Side-chain swaps in a minibinder against ribosomal protein bS16

This site on bacterial small ribosomal subunit protein bS16 posed a mixed chemical problem. Arginines and lysines lay among tyrosine rings, small polar side chains and exposed backbone, and a binder had to cover them while compensating for the water it displaced.

Target sequence: MVKLRLQRTGTKHDPHYRIVAADSRSPRDGKFVDIVGHYHPAQIKEQTTFNKEKILTWLKNGAQPTGTVLNLFKNAGIWAEYKTTLKK

Starting minibinder, 93 residues: GFEEMYRTIRRYFRLTERLLKRAKSPKNKEAARDMLNYIRYIRNLIEAVERELKEHPDEVSEDMKEEMSSLADDLMRAMKRNYRRLRRKVLSE

Computed backbone of the complex, before any changes:
């Protein structure tokens, strides 16, 4: 099963995250299949950068976001957009 | 734990509300409103972390627990740092 999850890449004092598609059995620092975005927790605005087309494709193909990634998608309107693709 | 984090988040939200009232310039008022929205965003993410850990305890590996804990720590530190920067801007008016 493929998960959409956060992978930390920043330093202790300058945190950055990738949003990755990875096999659910892979370790957090291990192999991933794709990078679909970035998250910068220290930015007050525009904390996320998304490749929306990749995200929607992975979701359509059954990838499951973790709770934290799902929250990021909801805040950005990506989850609502995904739901409209299911109606079509 | 999470209770302490939520109390801290609430405290910084109230402190930021006071900065909004104190801010004189439109620029600093907007920055304070942005900081309030940022604190809400942080709370929502920490709530999502807590839900993941509680609802699926058998399915959360030790690696995932460490990652979620690191995310929560990163969020709390970032909130405090951003509050201090905003406070300096508002008080320098």
């Amino acid at each position: 099963m493929v998960k959409l999850r956060l992978q930390r890449t920043g330093t202790k004092h300058d945190p950055h995250y990738r949003i990755v598609a990875a096999d659910s059995r892979s370790p957090r620092d291990g192999k991933f299949v794709d990078i679909v975005g970035h998250y910068h927790p220290a930015q007050i605005k525009e904390q996320t950068t998304f490749n929306k087309e990749k995200i929607l494709t992975w979701l359509k193909n059954g990838a499951q976001p973790t709770g934290t990634v799902l929250n990021l998608f909801k805040n950005a309107g990506i989850w609502a957009e995904y739901k409209t693709t299911l109606k079509k | 734990g999470f209770e302490e984090m939520y109390r801290t988040i609430r405290r910084y939200f109230r402190l930021t509300e006071r900065l909004l009232k104190r801010a004189k310039s439109p620029k600093n008022k907007e920055a304070a409103r942005d900081m309030l929205n940022y604190i809400r965003y942080i709370r929502n993410l920490i709530e999502a972390v807590e839900r993941e850990l509680k609802e699926h305890p058998d399915e959360v590996s030790e690696d995932m627990k460490e990652e979620m804990s690191s995310l929560a720590d990163d969020l709390m530190r970032a909130m405090k740092r951003n509050y201090r920067r905003l406070r300096r801007k508002v008080l320098s008016e």

All structures and outcomes here were computed rather than measured, so every effect on binding is a prediction.

The starting binder met the target with two helices. Helix 2 ran past target Tyr39, Ile44, Lys45 and Asn71, while helix 3 faced target Arg8, Tyr17, Arg28 and Ala42. Each trial was built on the running best and compared with it.

Trial 1, V49E+D74Q, ranked worse than the start. On helix 3, Gln74 kept the aspartate's contacts with target Pro15 and Tyr17 but lost its salt bridge to Arg8. On helix 2, Glu49 only grazed target Thr68, where valine had rested. Either the lost charge pair or the looser packing could have been responsible, and neither swap was kept.

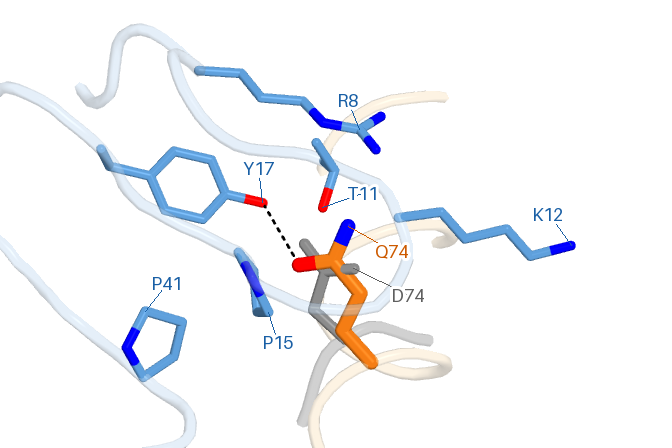
D74Q near target Arg8, Pro15 and Tyr17, with the old side chain gray, the new one orange and target residues blue. Here and below, any dashes link polar atoms that lie close in one sampled model; the text counts only contacts that most of the models share.

Trial 2, Y41S+L71G, came out far behind in the prediction. Binder Tyr41 had lain against target Tyr39, Gln47, Leu72 and Asn75, and binder Leu71 against target Tyr17 and Thr68. Serine and glycine scarcely reached the target. Stripping packing surface from both helices at once probably caused the drop, and the start remained the running best.

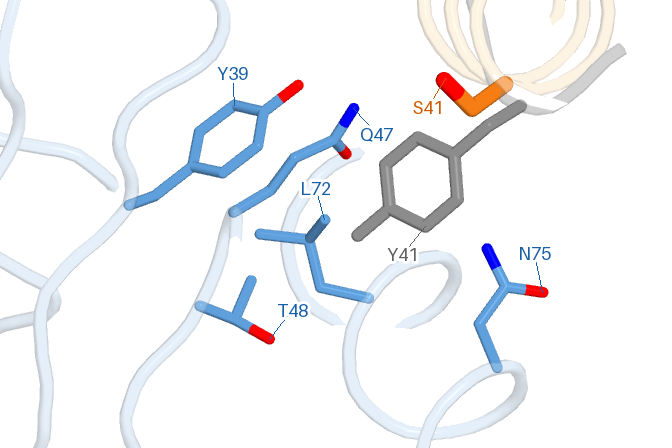
Y41S beside target Tyr39, Gln47, Leu72 and Asn75.

Trial 3, L45Q+D63I, ranked better and became the running best. On helix 2, Gln45 sat more lightly than leucine against target Tyr39, Asn71 and Leu72. Nearby, hydrogen bonds appeared from binder Tyr41 to target Tyr39 and from binder Asn44 to target Asn71 and Asn75. On helix 3, Ile63 met target Arg28, as aspartate had. The amide may have suited its polar surroundings, though the swaps' contributions could not be separated.

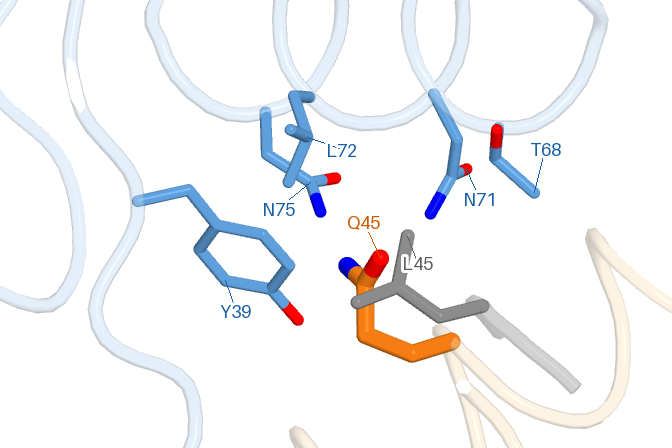
L45Q among target Tyr39, Asn71, Leu72 and Asn75.

Trial 4, V49M+M64E, outperformed the running best in silico, and both swaps were carried forward. Met64 on helix 3 had only brushed target Thr66, whereas glutamate settled against it and hydrogen-bonded to the Gly67 backbone. Binder Met49 made no lasting target contact. Binder Gln45 and Glu67 gained hydrogen bonds, while binder Glu52 gave up its bond to target Gly67. The benefit plausibly came from this rearranged polar network.

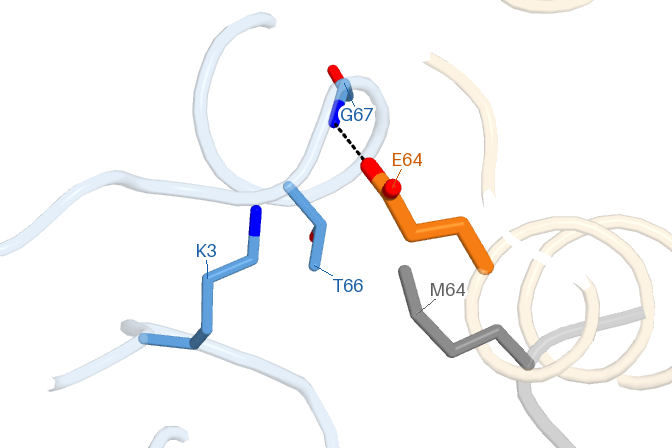
M64E near target Lys3, Thr66 and Gly67.

Trial 5, E52Y+R77D, came out ahead in the prediction and became the running best. Arg77 on helix 3 had held a positive charge close to target Arg8. Aspartate removed that likely repulsion and hydrogen-bonded to target His13, which binder Arg81 now also touched. On helix 2, Tyr52 lay against target Gly67, as glutamate had. Charge relief was the simplest explanation, although the ring may have contributed.

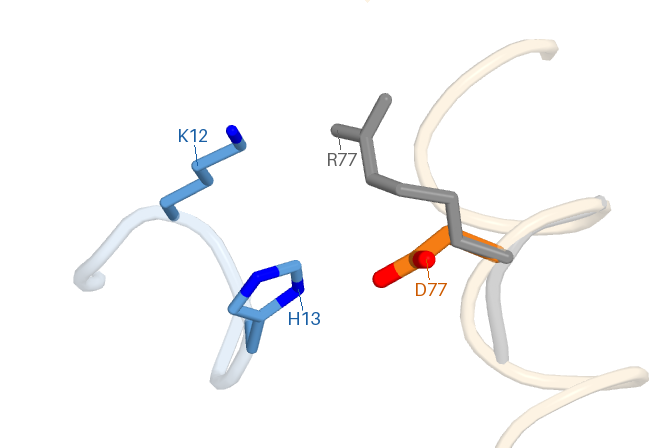
R77D beside target Lys12 and His13.

Trial 6, F2Y+Y41K, ranked about the same and was not kept. Position 2 on helix 1 had no stable target contact with either ring. Binder Lys41 lost the tyrosine's hydrogen bond to target Tyr39 and only skimmed Ile44 and Gln47. New hydrogen bonds from binder Asn44 and Gln45 may have compensated.

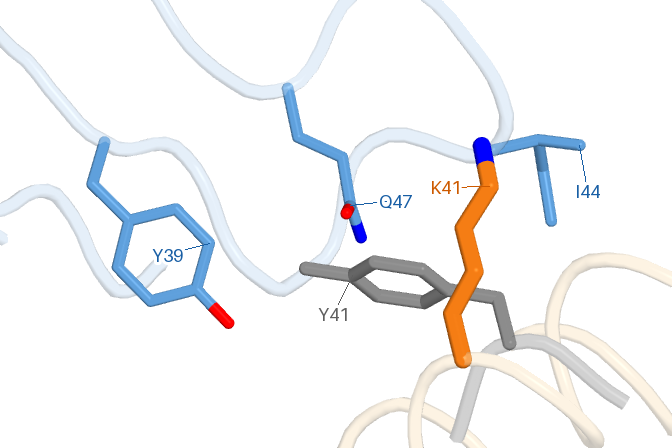
Y41K near target Tyr39, Ile44 and Gln47.

Trial 7, D74Y+N82W, was expected to hurt binding and was dropped. Binder Tyr74 hydrogen-bonded to target Arg8 but gave up the salt bridge and the bond to Tyr17. Farther along helix 3, Trp82 preserved the asparagine's contacts with target Ala42 and Ile44. Together with trial 1, this suggested that Arg8 preferred a negatively charged partner.

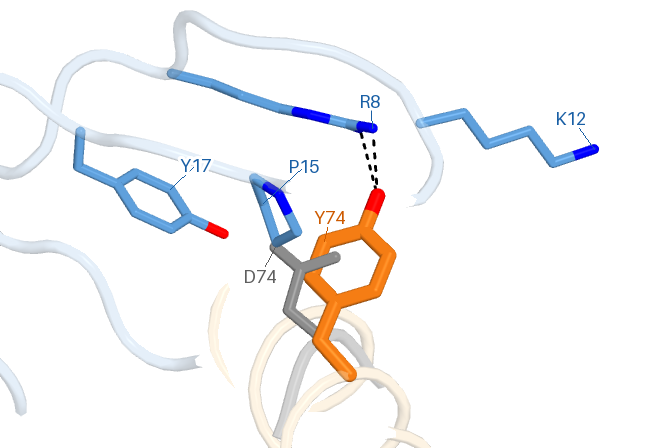
D74Y among target Arg8, Pro15 and Tyr17.

Trial 8, Y52H+E67Y, underperformed in silico. Glu67 on helix 3 had hydrogen-bonded to the target's Leu6 backbone, Thr66 and Thr68. Tyrosine left that polar cluster for target Arg5 and Arg28. Since binder His52 still rested on target Gly67, the change at binder position 67 was the likelier cause.

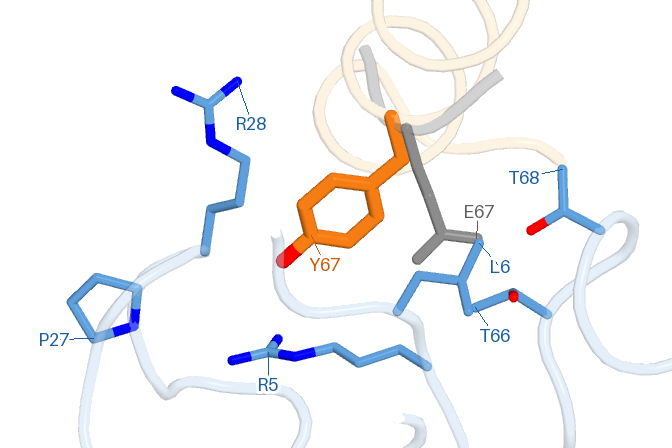
E67Y near target Arg5, Leu6, Arg28 and Thr66.

Trial 9, Y52Q+L71W, ranked far worse. Binder Leu71 had nestled among target Tyr17, Tyr39, Pro41 and Thr68. Tryptophan added a hydrogen bond to Tyr39, but both it and binder Leu75 lost touch with Pro41, and binder Ser70 lost its bond to Tyr17. Binder Gln52 still met target Gly67, so the bulky indole was the main suspect, perhaps displacing helix 3.

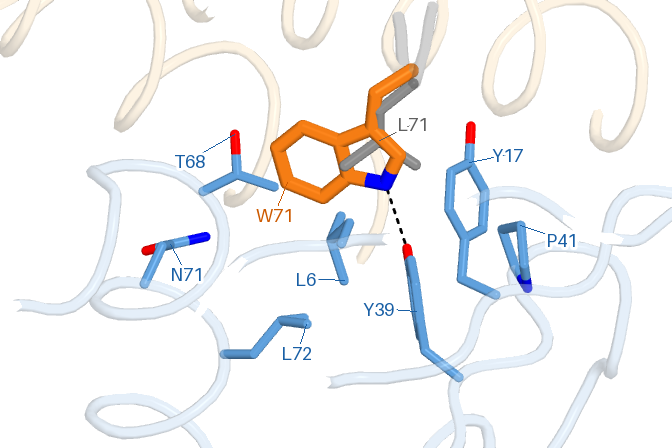
L71W among target Tyr17, Tyr39, Pro41 and Thr68.

Trial 10, D34Q+L71T, came out level in the prediction, leaving the running best unchanged. On helix 2, Gln34 lost the aspartate's salt bridge to target Lys45. Binder Thr71 retained only target Tyr17 from the leucine's partners. The contacts did not explain why these losses cost so little.

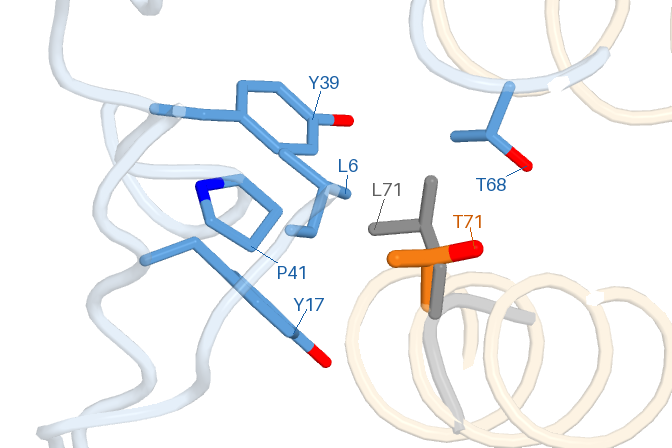
L71T beside target Tyr17, Tyr39, Pro41 and Thr68.

Trial 11, Y41S+E67Y, ranked worse. Binder Ser41 lost the hydrogen bond to target Tyr39, while binder Tyr67 traded the glutamate's polar network for contact with target Arg28. Because losing the tyrosine at 41 had been tolerated in trial 6, the ring at 67 seemed the more probable liability.

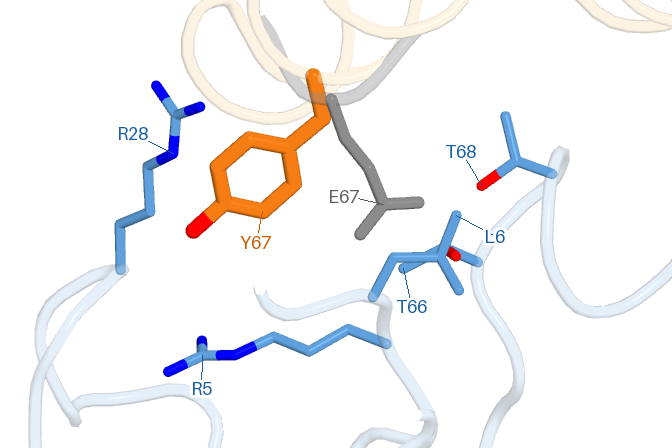
E67Y with target Leu6, Arg28, Thr66 and Thr68.

Trial 12, E64Q+E67T, made no clear difference in silico and was not adopted. Binder Gln64 stayed against target Thr66 without bonding to the Gly67 backbone. Binder Thr67 touched target Leu6 but made none of the glutamate's hydrogen bonds. Those bonds thus appeared dispensable, suggesting that tyrosine's difficulty at 67 lay in its bulk or shape.

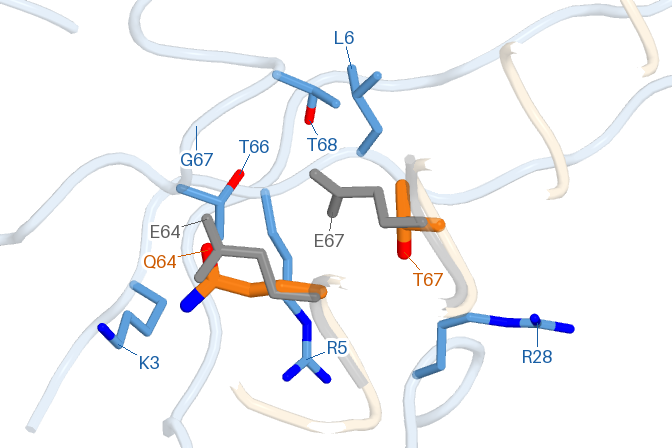
E64Q+E67T near target Leu6, Thr66, Gly67 and Thr68.

Trial 13, D34N+E66F, ranked alongside the running best and did not replace it. Binder Asn34 and Phe66 stayed in contact with target Lys45 and Arg28, respectively, but both salt bridges disappeared. Such pairs often contribute little when water competes for the charges, which may have been the case here.

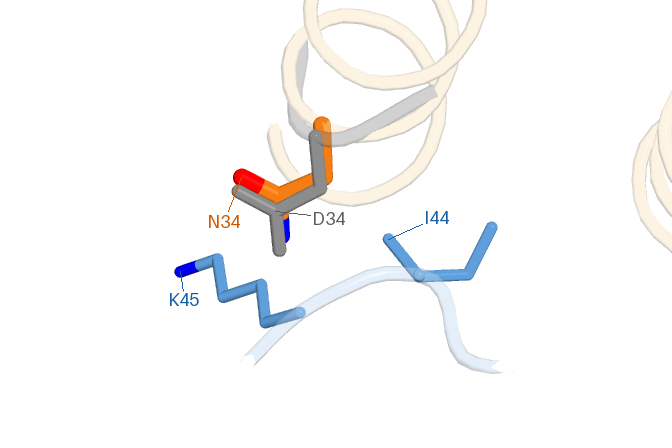
D34N beside target Ile44 and Lys45.

Trial 14, Y52S+E67W, came out behind in the prediction. Binder Trp67 spread across target Gln7, Arg8, Tyr17 and Arg28, away from the threonines, and binder Ser70 lost its bond to Tyr17. Binder Ser52 made only faint contact with target Gly67 and Thr68. Extra bulk on helix 3 and reduced coverage from helix 2 could each have played a part.

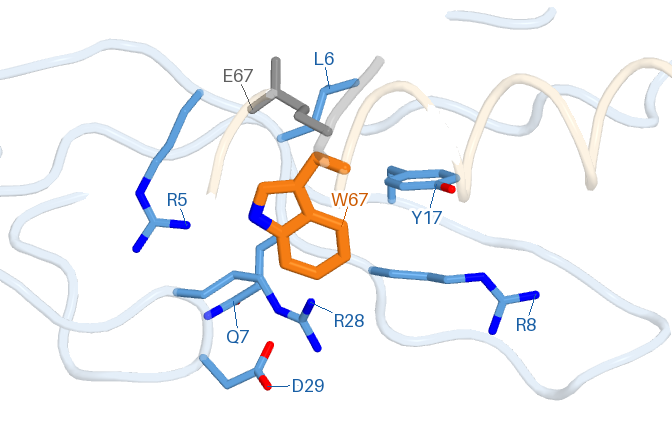
E67W among target Gln7, Arg8, Tyr17 and Arg28.

Trial 15, Y41F+L71F, underperformed in silico. Binder Phe41 remained against target Tyr39 and Gln47 but lacked the hydroxyl for a hydrogen bond. Binder Phe71 reached target Leu6 and lost Pro41, while the bond from binder Ser70 to target Tyr17 broke. The resemblance to tryptophan at 71 suggested that aromatic rings fitted this spot poorly.

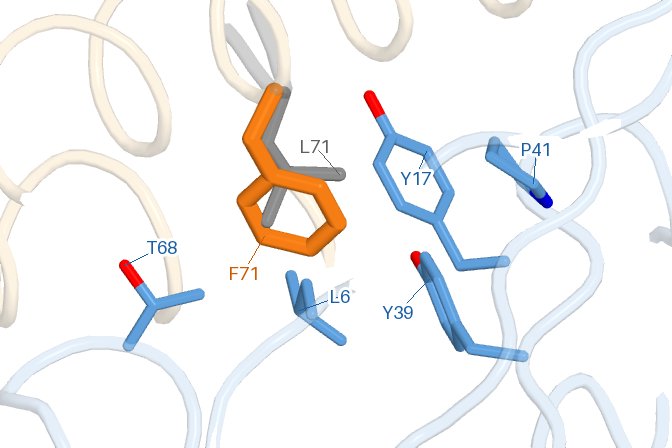
L71F among target Leu6, Tyr17, Tyr39 and Pro41.

Trial 16, E67F+N82L, was expected to hurt. Binder Phe67 leaned on target Leu6, Tyr17 and Arg28, and, as with the other rings there, binder Ser70 lost its hydrogen bond. Binder Leu82 could not reproduce the asparagine's bond to the target Ala42 backbone and hardly reached Ile44. Both swaps may have carried a cost.

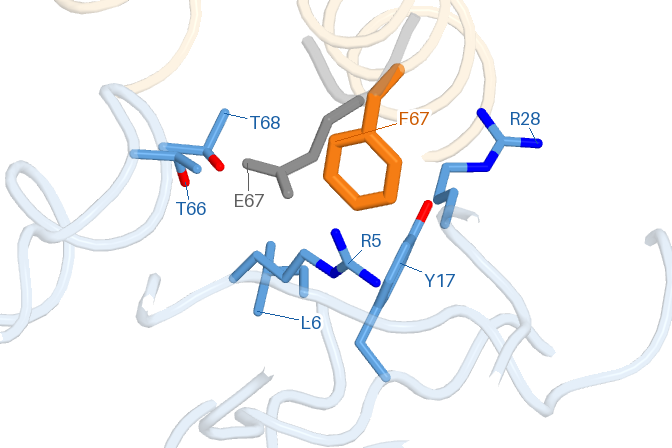
E67F near target Leu6, Tyr17 and Arg28.

Trial 17, E64D+E67N, left the ranking essentially unchanged and was not kept. Despite their shorter reach, binder Asp64 and Asn67 preserved the hydrogen bonds to the backbone of target Gly67 and Leu6, respectively. Asn67 lost the bonds to target Thr66 and Thr68, again suggesting that a compact polar residue sufficed.

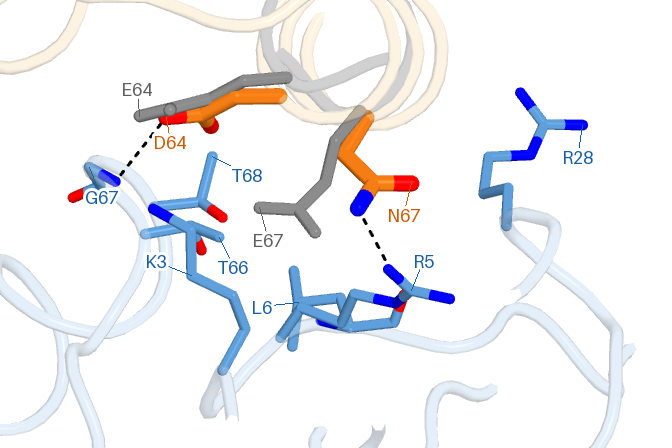
E64D+E67N beside target Leu6, Arg28, Thr66 and Gly67.

Trial 18, M35F+A78V, ranked worse. On helix 3, Val78 added contact with target Pro15 to the alanine's contact with Ala42. On helix 2, Phe35 lost the methionine's slight touch on target Ile44, and neighboring binder Asp34 separated from target Lys45. That salt bridge had been expendable before, so the contacts offered no clear cause.

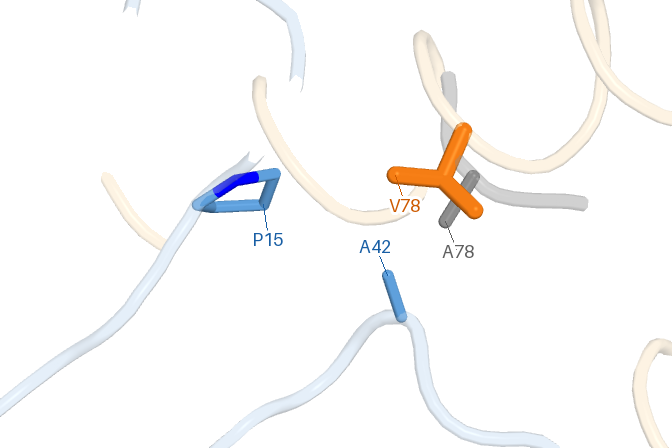
A78V near target Pro15 and Ala42.

The overall best was the design from trial 5, carrying L45Q+V49M+E52Y+D63I+M64E+R77D. It ranked far better than the start, and its interface was predicted with confidence.

Final sequence: GFEEMYRTIRRYFRLTERLLKRAKSPKNKEAARDMLNYIRYIRNQIEAMERYLKEHPDEVSEIEKEEMSSLADDLMDAMKRNYRRLRRKVLSE

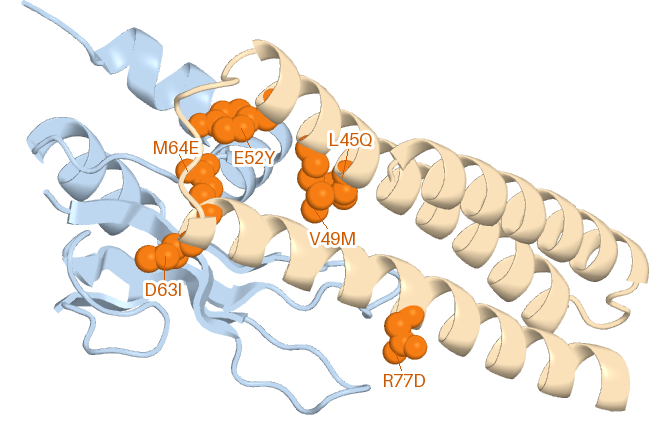
The final complex, with the target pale blue, the binder pale orange and side chains that differ from the start as orange spheres.

Because swaps came in pairs, preferences at single positions remained inferences. The predictions favored an interface carried mainly by helix 3, with Asp74 paired to target Arg8 and aspartate in place of arginine at 77, near target His13. They favored leucine at binder position 71, between target Tyr17 and Tyr39, although threonine was tolerated. Binder positions 64 and 67 suited acidic or neutral polar side chains facing the target's Leu6 and its stretch from Thr66 to Thr68. Binder Ala78 and Asn82 were best left in place beside target Ala42.

On helix 2, the favored design placed Gln45 toward target Asn71 and Asn75, Tyr52 over target Gly67, and Tyr38, which was never varied, at the target Pro41 backbone. Binder position 41 accepted tyrosine or lysine, and the salt bridges from binder positions 34 and 66 appeared optional. On the binder, the predictions argued against aromatic rings at 67 or 71, removing the negative charge at 74, a positive charge at 77, and cutting back 41 and 71 together.